Side-chain swaps in a minibinder against the carboxysome shell protein CcmK

The binder covered a patch of CcmK, a shell protein from cyanobacteria, made up of β-strands, neighbouring loops and a helical stretch near the C-terminus. None of these binders was made or assayed, so all structures and binding effects are predictions.

Target sequence: MTIAIGMVQVKGYPSALQVADGMVKAAQVTVVSCESIGAAYWTVVIRGDVAEVNAAVAAGIDAVRSVHGGEVVSHQIIARPEGNLEPVLPINPDAAARLDDYLL

Starting binder: SEDARRVEEAYERTMRKVARFQADHPDLRVDIEVVRLPNGGMNVFFFVADWLHWVDITPEGESRVGSANMSN

Backbone model:
Amino acid sequence: MTIAIGMVQVKGYPSALQVADGMVKAAQVTVVSCESIGAAYWTVVIRGDVAEVNAAVAAGIDAVRSVHGGEVVSHQIIARPEGNLEPVLPINPDAAARLDDYLL
Amino acid sequence: SEDARRVEEAYERTMRKVARFQADHPDLRVDIEVVRLPNGGMNVFFFVADWLHWVDITPEGESRVGSANMSN
């Protein structure tokens, strides 16, 4: 089983709600983020098996069509890269999670 | 354009922050993927161990940070 992240960025909160609803109805995925950037952009992020994420992203994009004025800004599917882990864990494994502290 | 300048500035600011992280954690490998969007925005992805971090940059140059653990 391969874990993947799916992302759909839309304009407007109503479109983001429809994306999230469409995704979870279409596939076995978990919504891990639904947050805005600025006034208009919302990003819905899901996680699940790569096949489920593919199905969910497609369904989310289609769901925007039911929203008047709905617009998909972007979408990506990011599969977990194999071989990015060392056989022995780094000395400070919690630091990997802390990168977003630097990015804020 | 002014929007394109703002997007580039957001990208450069992001890369400086990652460079600081790399300097503080030289034993962690950071793999970077940049996706330029047709509307002028940009998404930047950072893979560190079993974490994915990202910065979404709008066509107007606003940005947001997110992350998720990919092991579960």

The 72-residue binder met this surface with its first helix, four strands and their loops. Each mutant carried several swaps, all in the binder, and was compared with the template, the best design up to that point.

With P59L and E60D, predicted binding came out about equal to the starting design's. The loop residue Pro59 had rested on target Tyr41, and Glu60 had brushed it. Neither replacement kept a steady contact, so these touches seemed dispensable here. The template was unchanged.

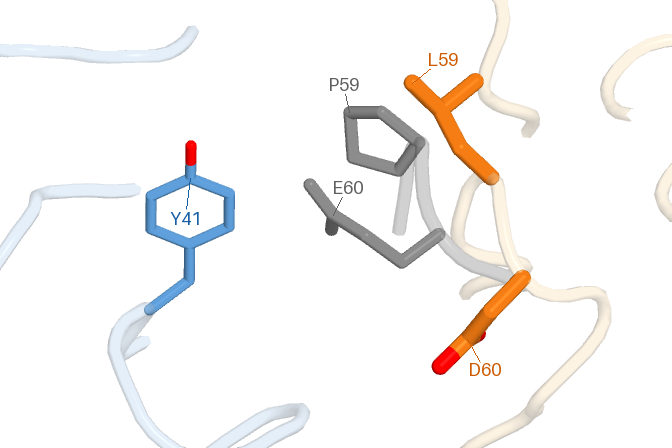
P59L and E60D beside target Tyr41, with old side chains in gray, new ones in orange and target residues in blue. Each close-up shows one of several predicted models, with close polar atoms joined by dashes; a bond that most other predictions lack is treated as absent in the text.

Carrying V18A and D56V, the modelled complex appeared more stable than the template. On strand 3, Asp56 had lain against target Ile37, and Val56 reached Met7 as well. Replacing a carboxylate between these nonpolar residues probably helped, although Ala18 in the helix, grazing target Leu99 and Leu103, may have contributed. This mutant became the template.

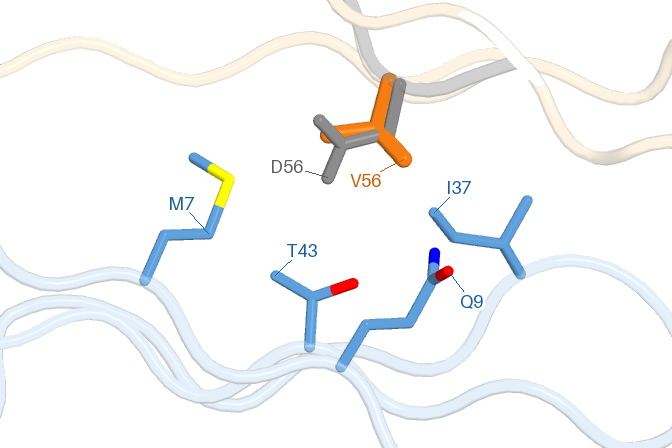
D56V among target Met7, Gln9, Ile37 and Thr43.

Grafting T14V, K17I and D24N onto the template's helix left its predicted grip essentially unchanged. Ile17 still lay on target Tyr102 and Leu103 but could not make lysine's hydrogen bonds to the target backbone. Asn24 kept a hydrogen bond to Tyr102, and Val14 stayed peripheral. A new salt bridge from binder Asp50 to target Arg80 may have compensated. The swaps were not retained.

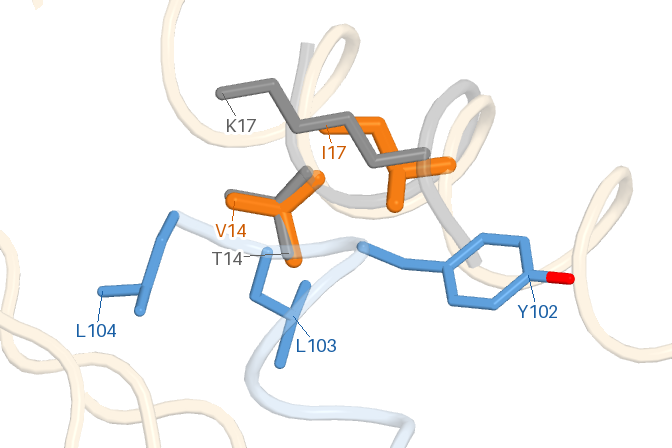
K17I and T14V near target Tyr102, Leu103 and Leu104.

With H25N, A49G and T58D, computed binding roughly matched the template's, which stayed in place. Asn25 only grazed target Ala95 and Tyr102, where histidine had packed, and Asp58 kept target Ile37 but lost Tyr41. The backbone of Gly49 gained a hydrogen bond to target Arg80, perhaps offsetting these losses.

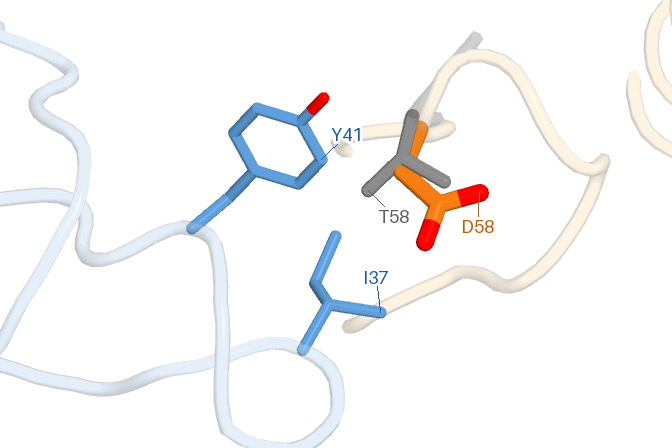
T58D beside target Ile37 and Tyr41.

Carrying T58I and E60Q, the complex was predicted to be far less stable, and no reliable binding mode emerged. In the template, Thr58 touched target Ile37 and Tyr41, and Glu60 hydrogen-bonded to Tyr41. Isoleucine's bulk or the lost charge might have disturbed this corner.

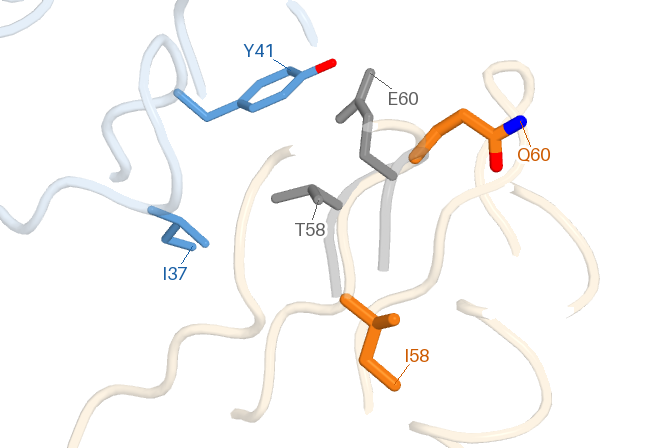
T58I and E60Q overlaid on the template's pose, with target Ile37 and Tyr41.

Grafting on P59I and G66Y greatly loosened the predicted grip and left the binder's placement uncertain. Pro59 had leaned on target Tyr41, and Gly66 in strand 4 had lain near target Asp100. Since leucine had been tolerated at 59, suspicion fell on the large ring replacing glycine.

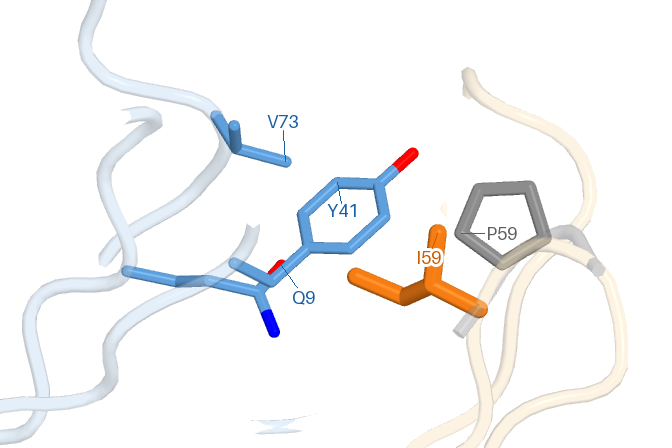
P59I overlaid on the template's pose, with target Gln9, Tyr41 and Val73.

With D24S and T58V, predicted binding came out stronger. The smaller, neutral Ser24 preserved the hydrogen bond to target Tyr102. Val58, shaped like threonine but without its hydroxyl, kept target Ile37 and Tyr41 and plausibly suited their hydrophobic surfaces better. Binder Met70 also gained contact with target Ala79. Both swaps entered the template.

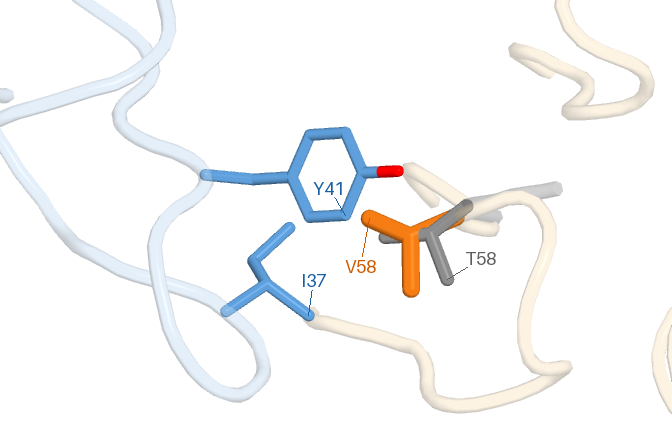
T58V against target Ile37 and Tyr41.

Carrying K17R, L28A and V56A, the modelled complex appeared much less stable, with no dependable arrangement. Lys17 had bonded to the backbone of target Leu103 and Leu104, and Val56 had covered target Met7 and Ile37, which alanine would probably reach poorly. Leu28 had lacked a steady target contact, but shortening it might have affected the binder's fold.

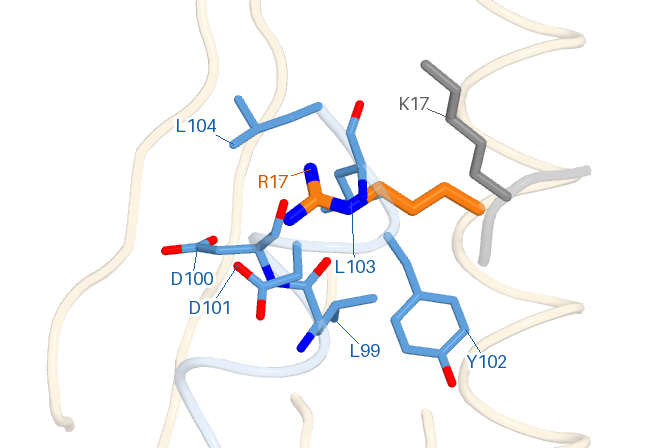
K17R overlaid on the template's pose, beside target residues Leu99 to Leu104.

Grafting on F46Y and G66K loosened the computed grip severely. On strand 2, Tyr46 kept phenylalanine's contacts with target Leu99 and Leu103, and Lys66 even formed a salt bridge with target Glu35. However, binder Val55 lost Leu103, and binder Arg64 lost its bond to the backbone of target Ser36. A hydroxyl among leucines, or a side chain at 66, may have displaced neighbours.

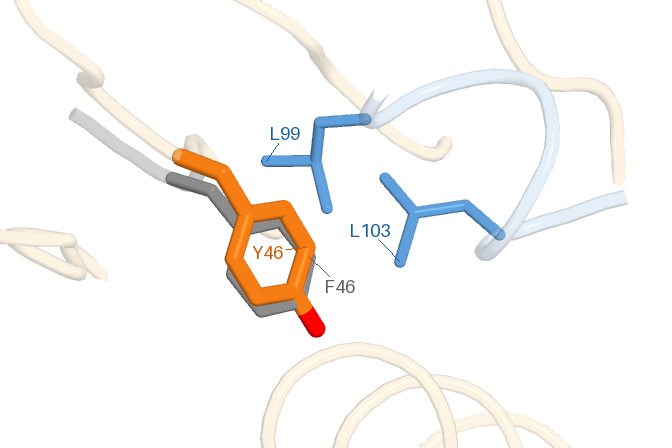
F46Y against target Leu99 and Leu103.

With F47V and A68R, predicted binding came out far weaker. Phe47 had covered target Ile78 and Pro81, whereas the shorter valine met Arg80 instead. Arg68 on strand 4 bonded to the backbone of target Val32, but binder Leu52 and Trp54 lost packing on the target's strands. New polar contacts apparently could not replace the hydrophobic ones.

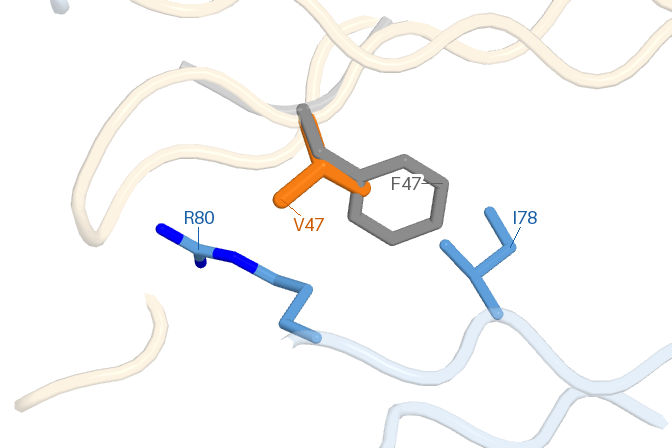
F47V near target Ile78 and Arg80, with the old binder overlaid on the new pose.

Carrying V35A, F46A and E62D, the computed complex appeared much less stable. Binder positions 35 and 62 made only glancing contacts before and after. Ala46, however, gave up the ring's packing on target Leu99 and Leu103, making an unfilled hydrophobic space the likeliest cause.

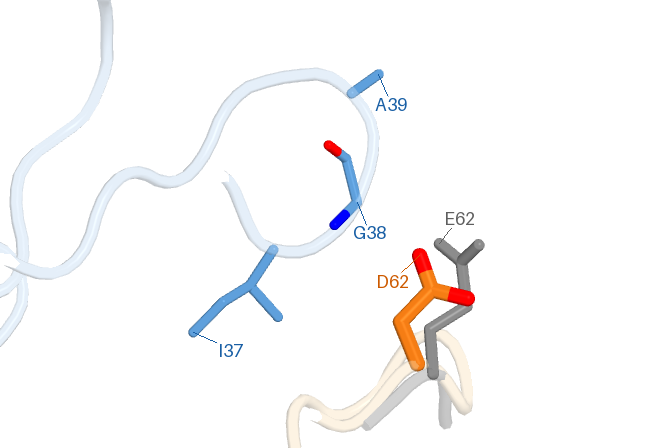
E62D near target Ile37, Gly38 and Ala39.

Grafting on P59S and E62Q sharply weakened the predicted grip, and no trustworthy pose was found. Pro59 had touched target Tyr41, while Glu62 in strand 4 had merely skimmed target Ile37 to Ala39. Such light contacts did not explain so large a loss.

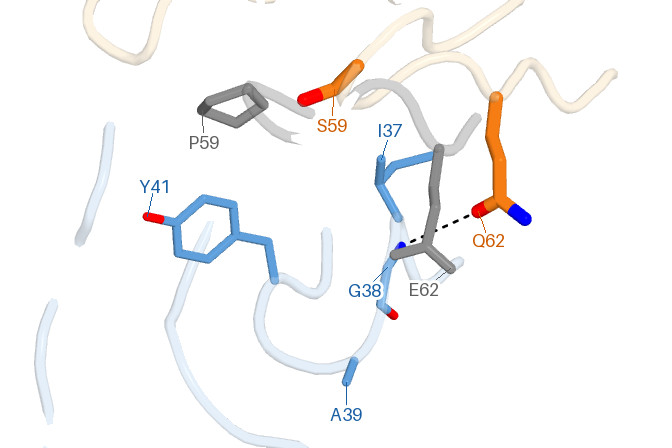
E62Q and P59S near target Ile37, Gly38, Ala39 and Tyr41.

With F45E and D50E, computed binding came out far weaker, without a credible pose. Phe45 on strand 2 had sat on target Met7, Gln76 and Ile78, a largely nonpolar bed ill suited to a charge. Lengthening the loop residue Asp50 might also have upset its salt bridge to target Arg80.

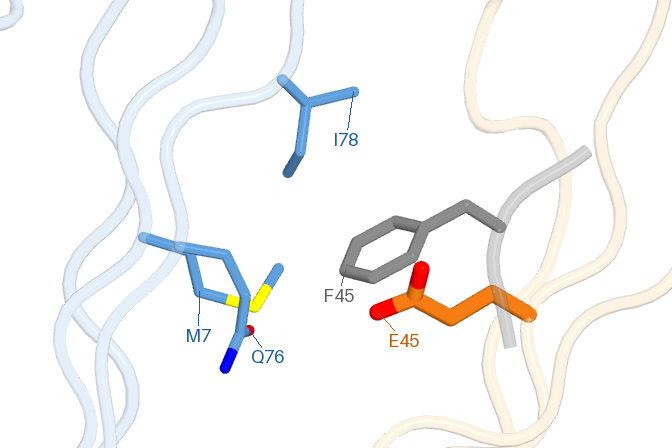
F45E overlaid on the template's pose, with target Met7, Gln76 and Ile78.

Carrying N39W, F45W and D50W, the complex was predicted to be far less stable, and its geometry was doubtful. Tryptophan might have been too large for the site of Phe45, and it could not supply Asp50's salt bridge. The loop residue Asn39 had only brushed target Tyr41 and Val73. The three effects could not be separated.

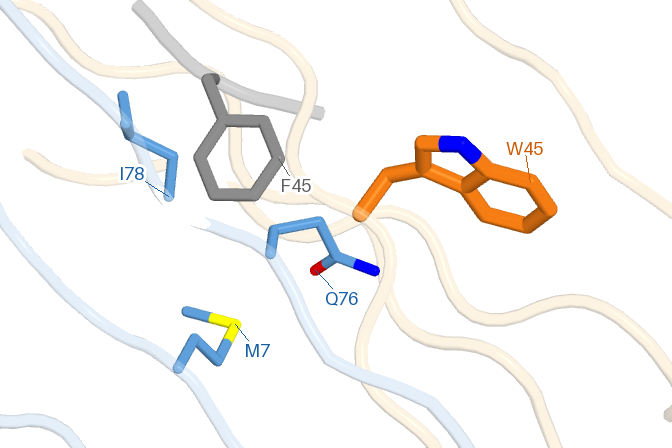
F45W overlaid on the template's pose, with target Met7, Gln76 and Ile78.

Grafting on H25A, F46Q and F47N greatly loosened the modelled grip. Ala25 lost target Tyr102, Gln46 shifted from target Leu99 toward Leu104, and Asn47 traded packing on target Ile78 and Pro81 for a hydrogen bond to Asn84. Polar amides seemed poor substitutes for the two rings.

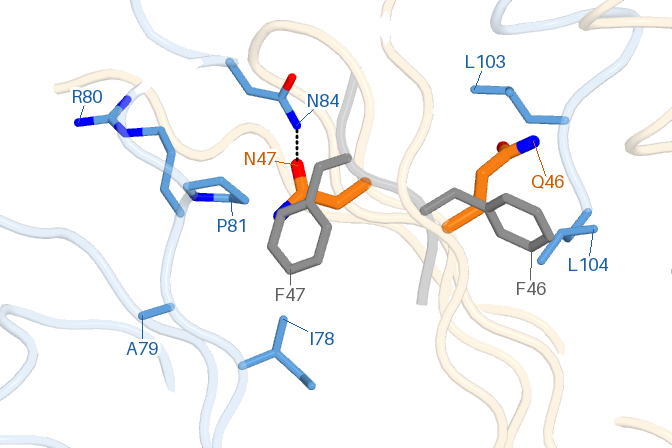
F47N and F46Q with target Ile78 to Pro81, Asn84, Leu103 and Leu104.

With A49R, R64K and N69S, predicted binding came out stronger. Loop residue Ala49 had touched target Ile91, whereas Arg49 lay against target Val88 and Ala96 and made a backbone hydrogen bond to Asn84. On strand 4, Lys64 kept arginine's contacts and added target Glu35, while Ser69 preserved a backbone bond to target Arg47. The longer reach at 49 and 64's approach to an acidic residue may both have helped. All three swaps entered the template.

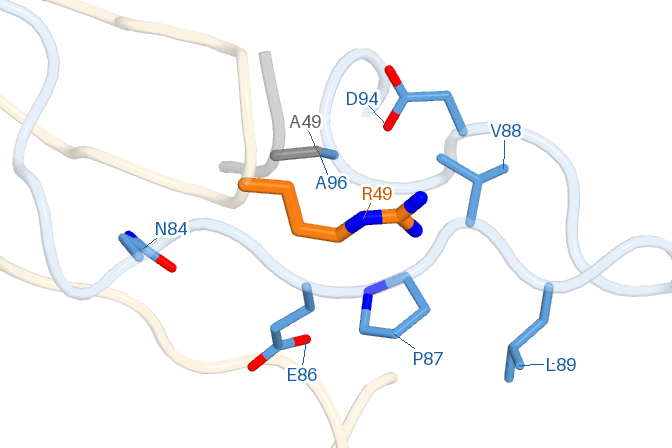
A49R among target residues including Asn84, Val88 and Ala96.

Carrying F21Y, R29Q and S63P, the modelled complex appeared far less stable. In the helix, Tyr21 kept target Leu99 and Tyr102 and bonded to the backbone of Ala95, but lost Arg98. Gln29 dropped arginine's bond to the backbone of target Gly83. Ser63 had scarcely met the target, yet proline there could have distorted strand 4.

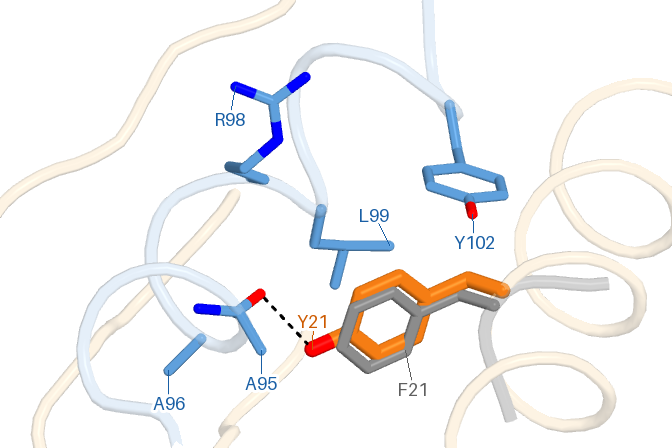
F21Y with target Ala95, Ala96, Arg98, Leu99 and Tyr102.

Grafting on K17I, D50H and S71F markedly loosened the predicted grip. Ile17 again lacked lysine's hydrogen bonds, His50 lost a slight contact with target Arg80, and Phe71 lost serine's backbone bond to target Arg47. Because K17I had been tolerated earlier, the loop swaps or the combined losses seemed more likely causes.

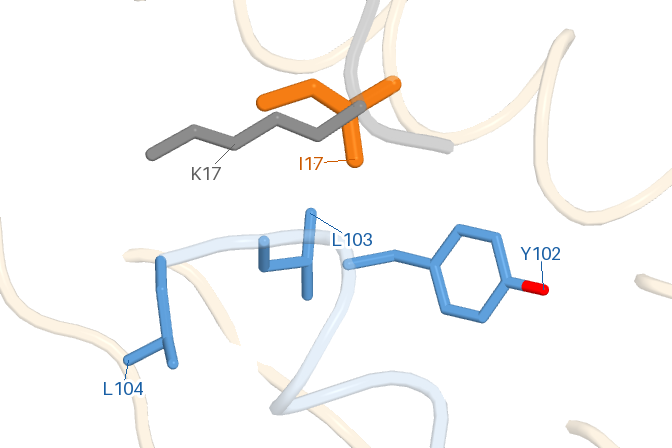
K17I beside target Tyr102, Leu103 and Leu104.

With L37K and D50T, computed binding came out weaker. Binder Lys37 on strand 1 packed on target Ser74, which leucine had only grazed, and Thr50 remained marginal near target Arg80. Removing a negative charge there may have cost something, and binder His53 also lost a hydrogen bond to target Asp100. The template stood.

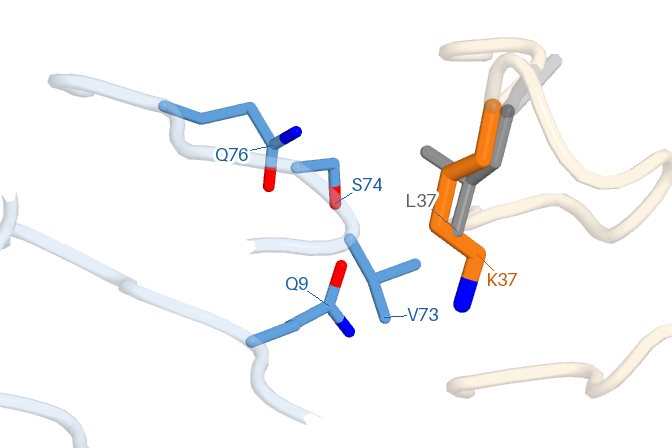
L37K near target Gln9, Val73, Ser74 and Gln76.

The best design overall thus carried V18A, D24S, A49R, D56V, T58V, R64K and N69S. It was predicted to bind far better than the starting design, with a confidently modelled interface.

Final binder: SEDARRVEEAYERTMRKAARFQASHPDLRVDIEVVRLPNGGMNVFFFVRDWLHWVVIVPEGESKVGSASMSN

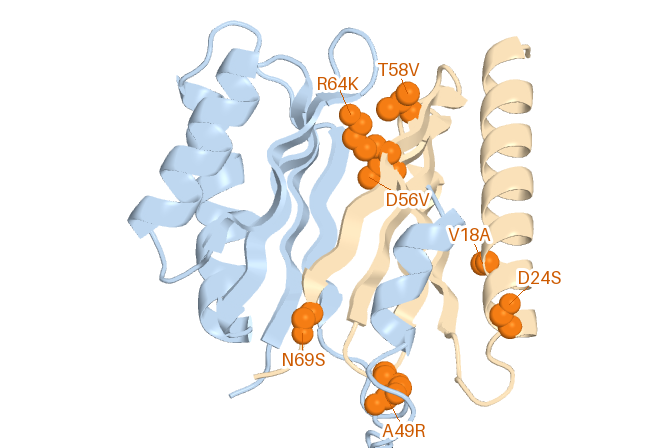
The final complex, with the target in pale blue, the binder in pale orange and the changed side chains as orange spheres.

The predictions favored hydrophobic cover for two regions of CcmK. On the target's strands, Met7 and Ile78 were met by binder Phe45, Phe47, Leu52 and Trp54, and Ile37 and Tyr41 suited compact valines at binder positions 56 and 58. Near the target's C-terminus, Leu99, Tyr102 and Leu103 were covered by binder Phe21, Phe46 and Val55.

Around these patches, the favored design placed polar groups: binder Lys17 at the target's terminal backbone, Ser24 at target Tyr102, His53 and Ser67 at target Asp100, and Lys64 beside target Glu35, with the long Arg49 reaching target Val88. Every mutant that replaced binder Phe45, Phe46, Phe47 or Gly66 was predicted to bind far worse, and all that replaced Asp50 also fell behind. Although those swaps never came alone, the predictions favored keeping these residues and avoiding any trade of hydrophobic packing for an extra hydrogen bond or salt bridge.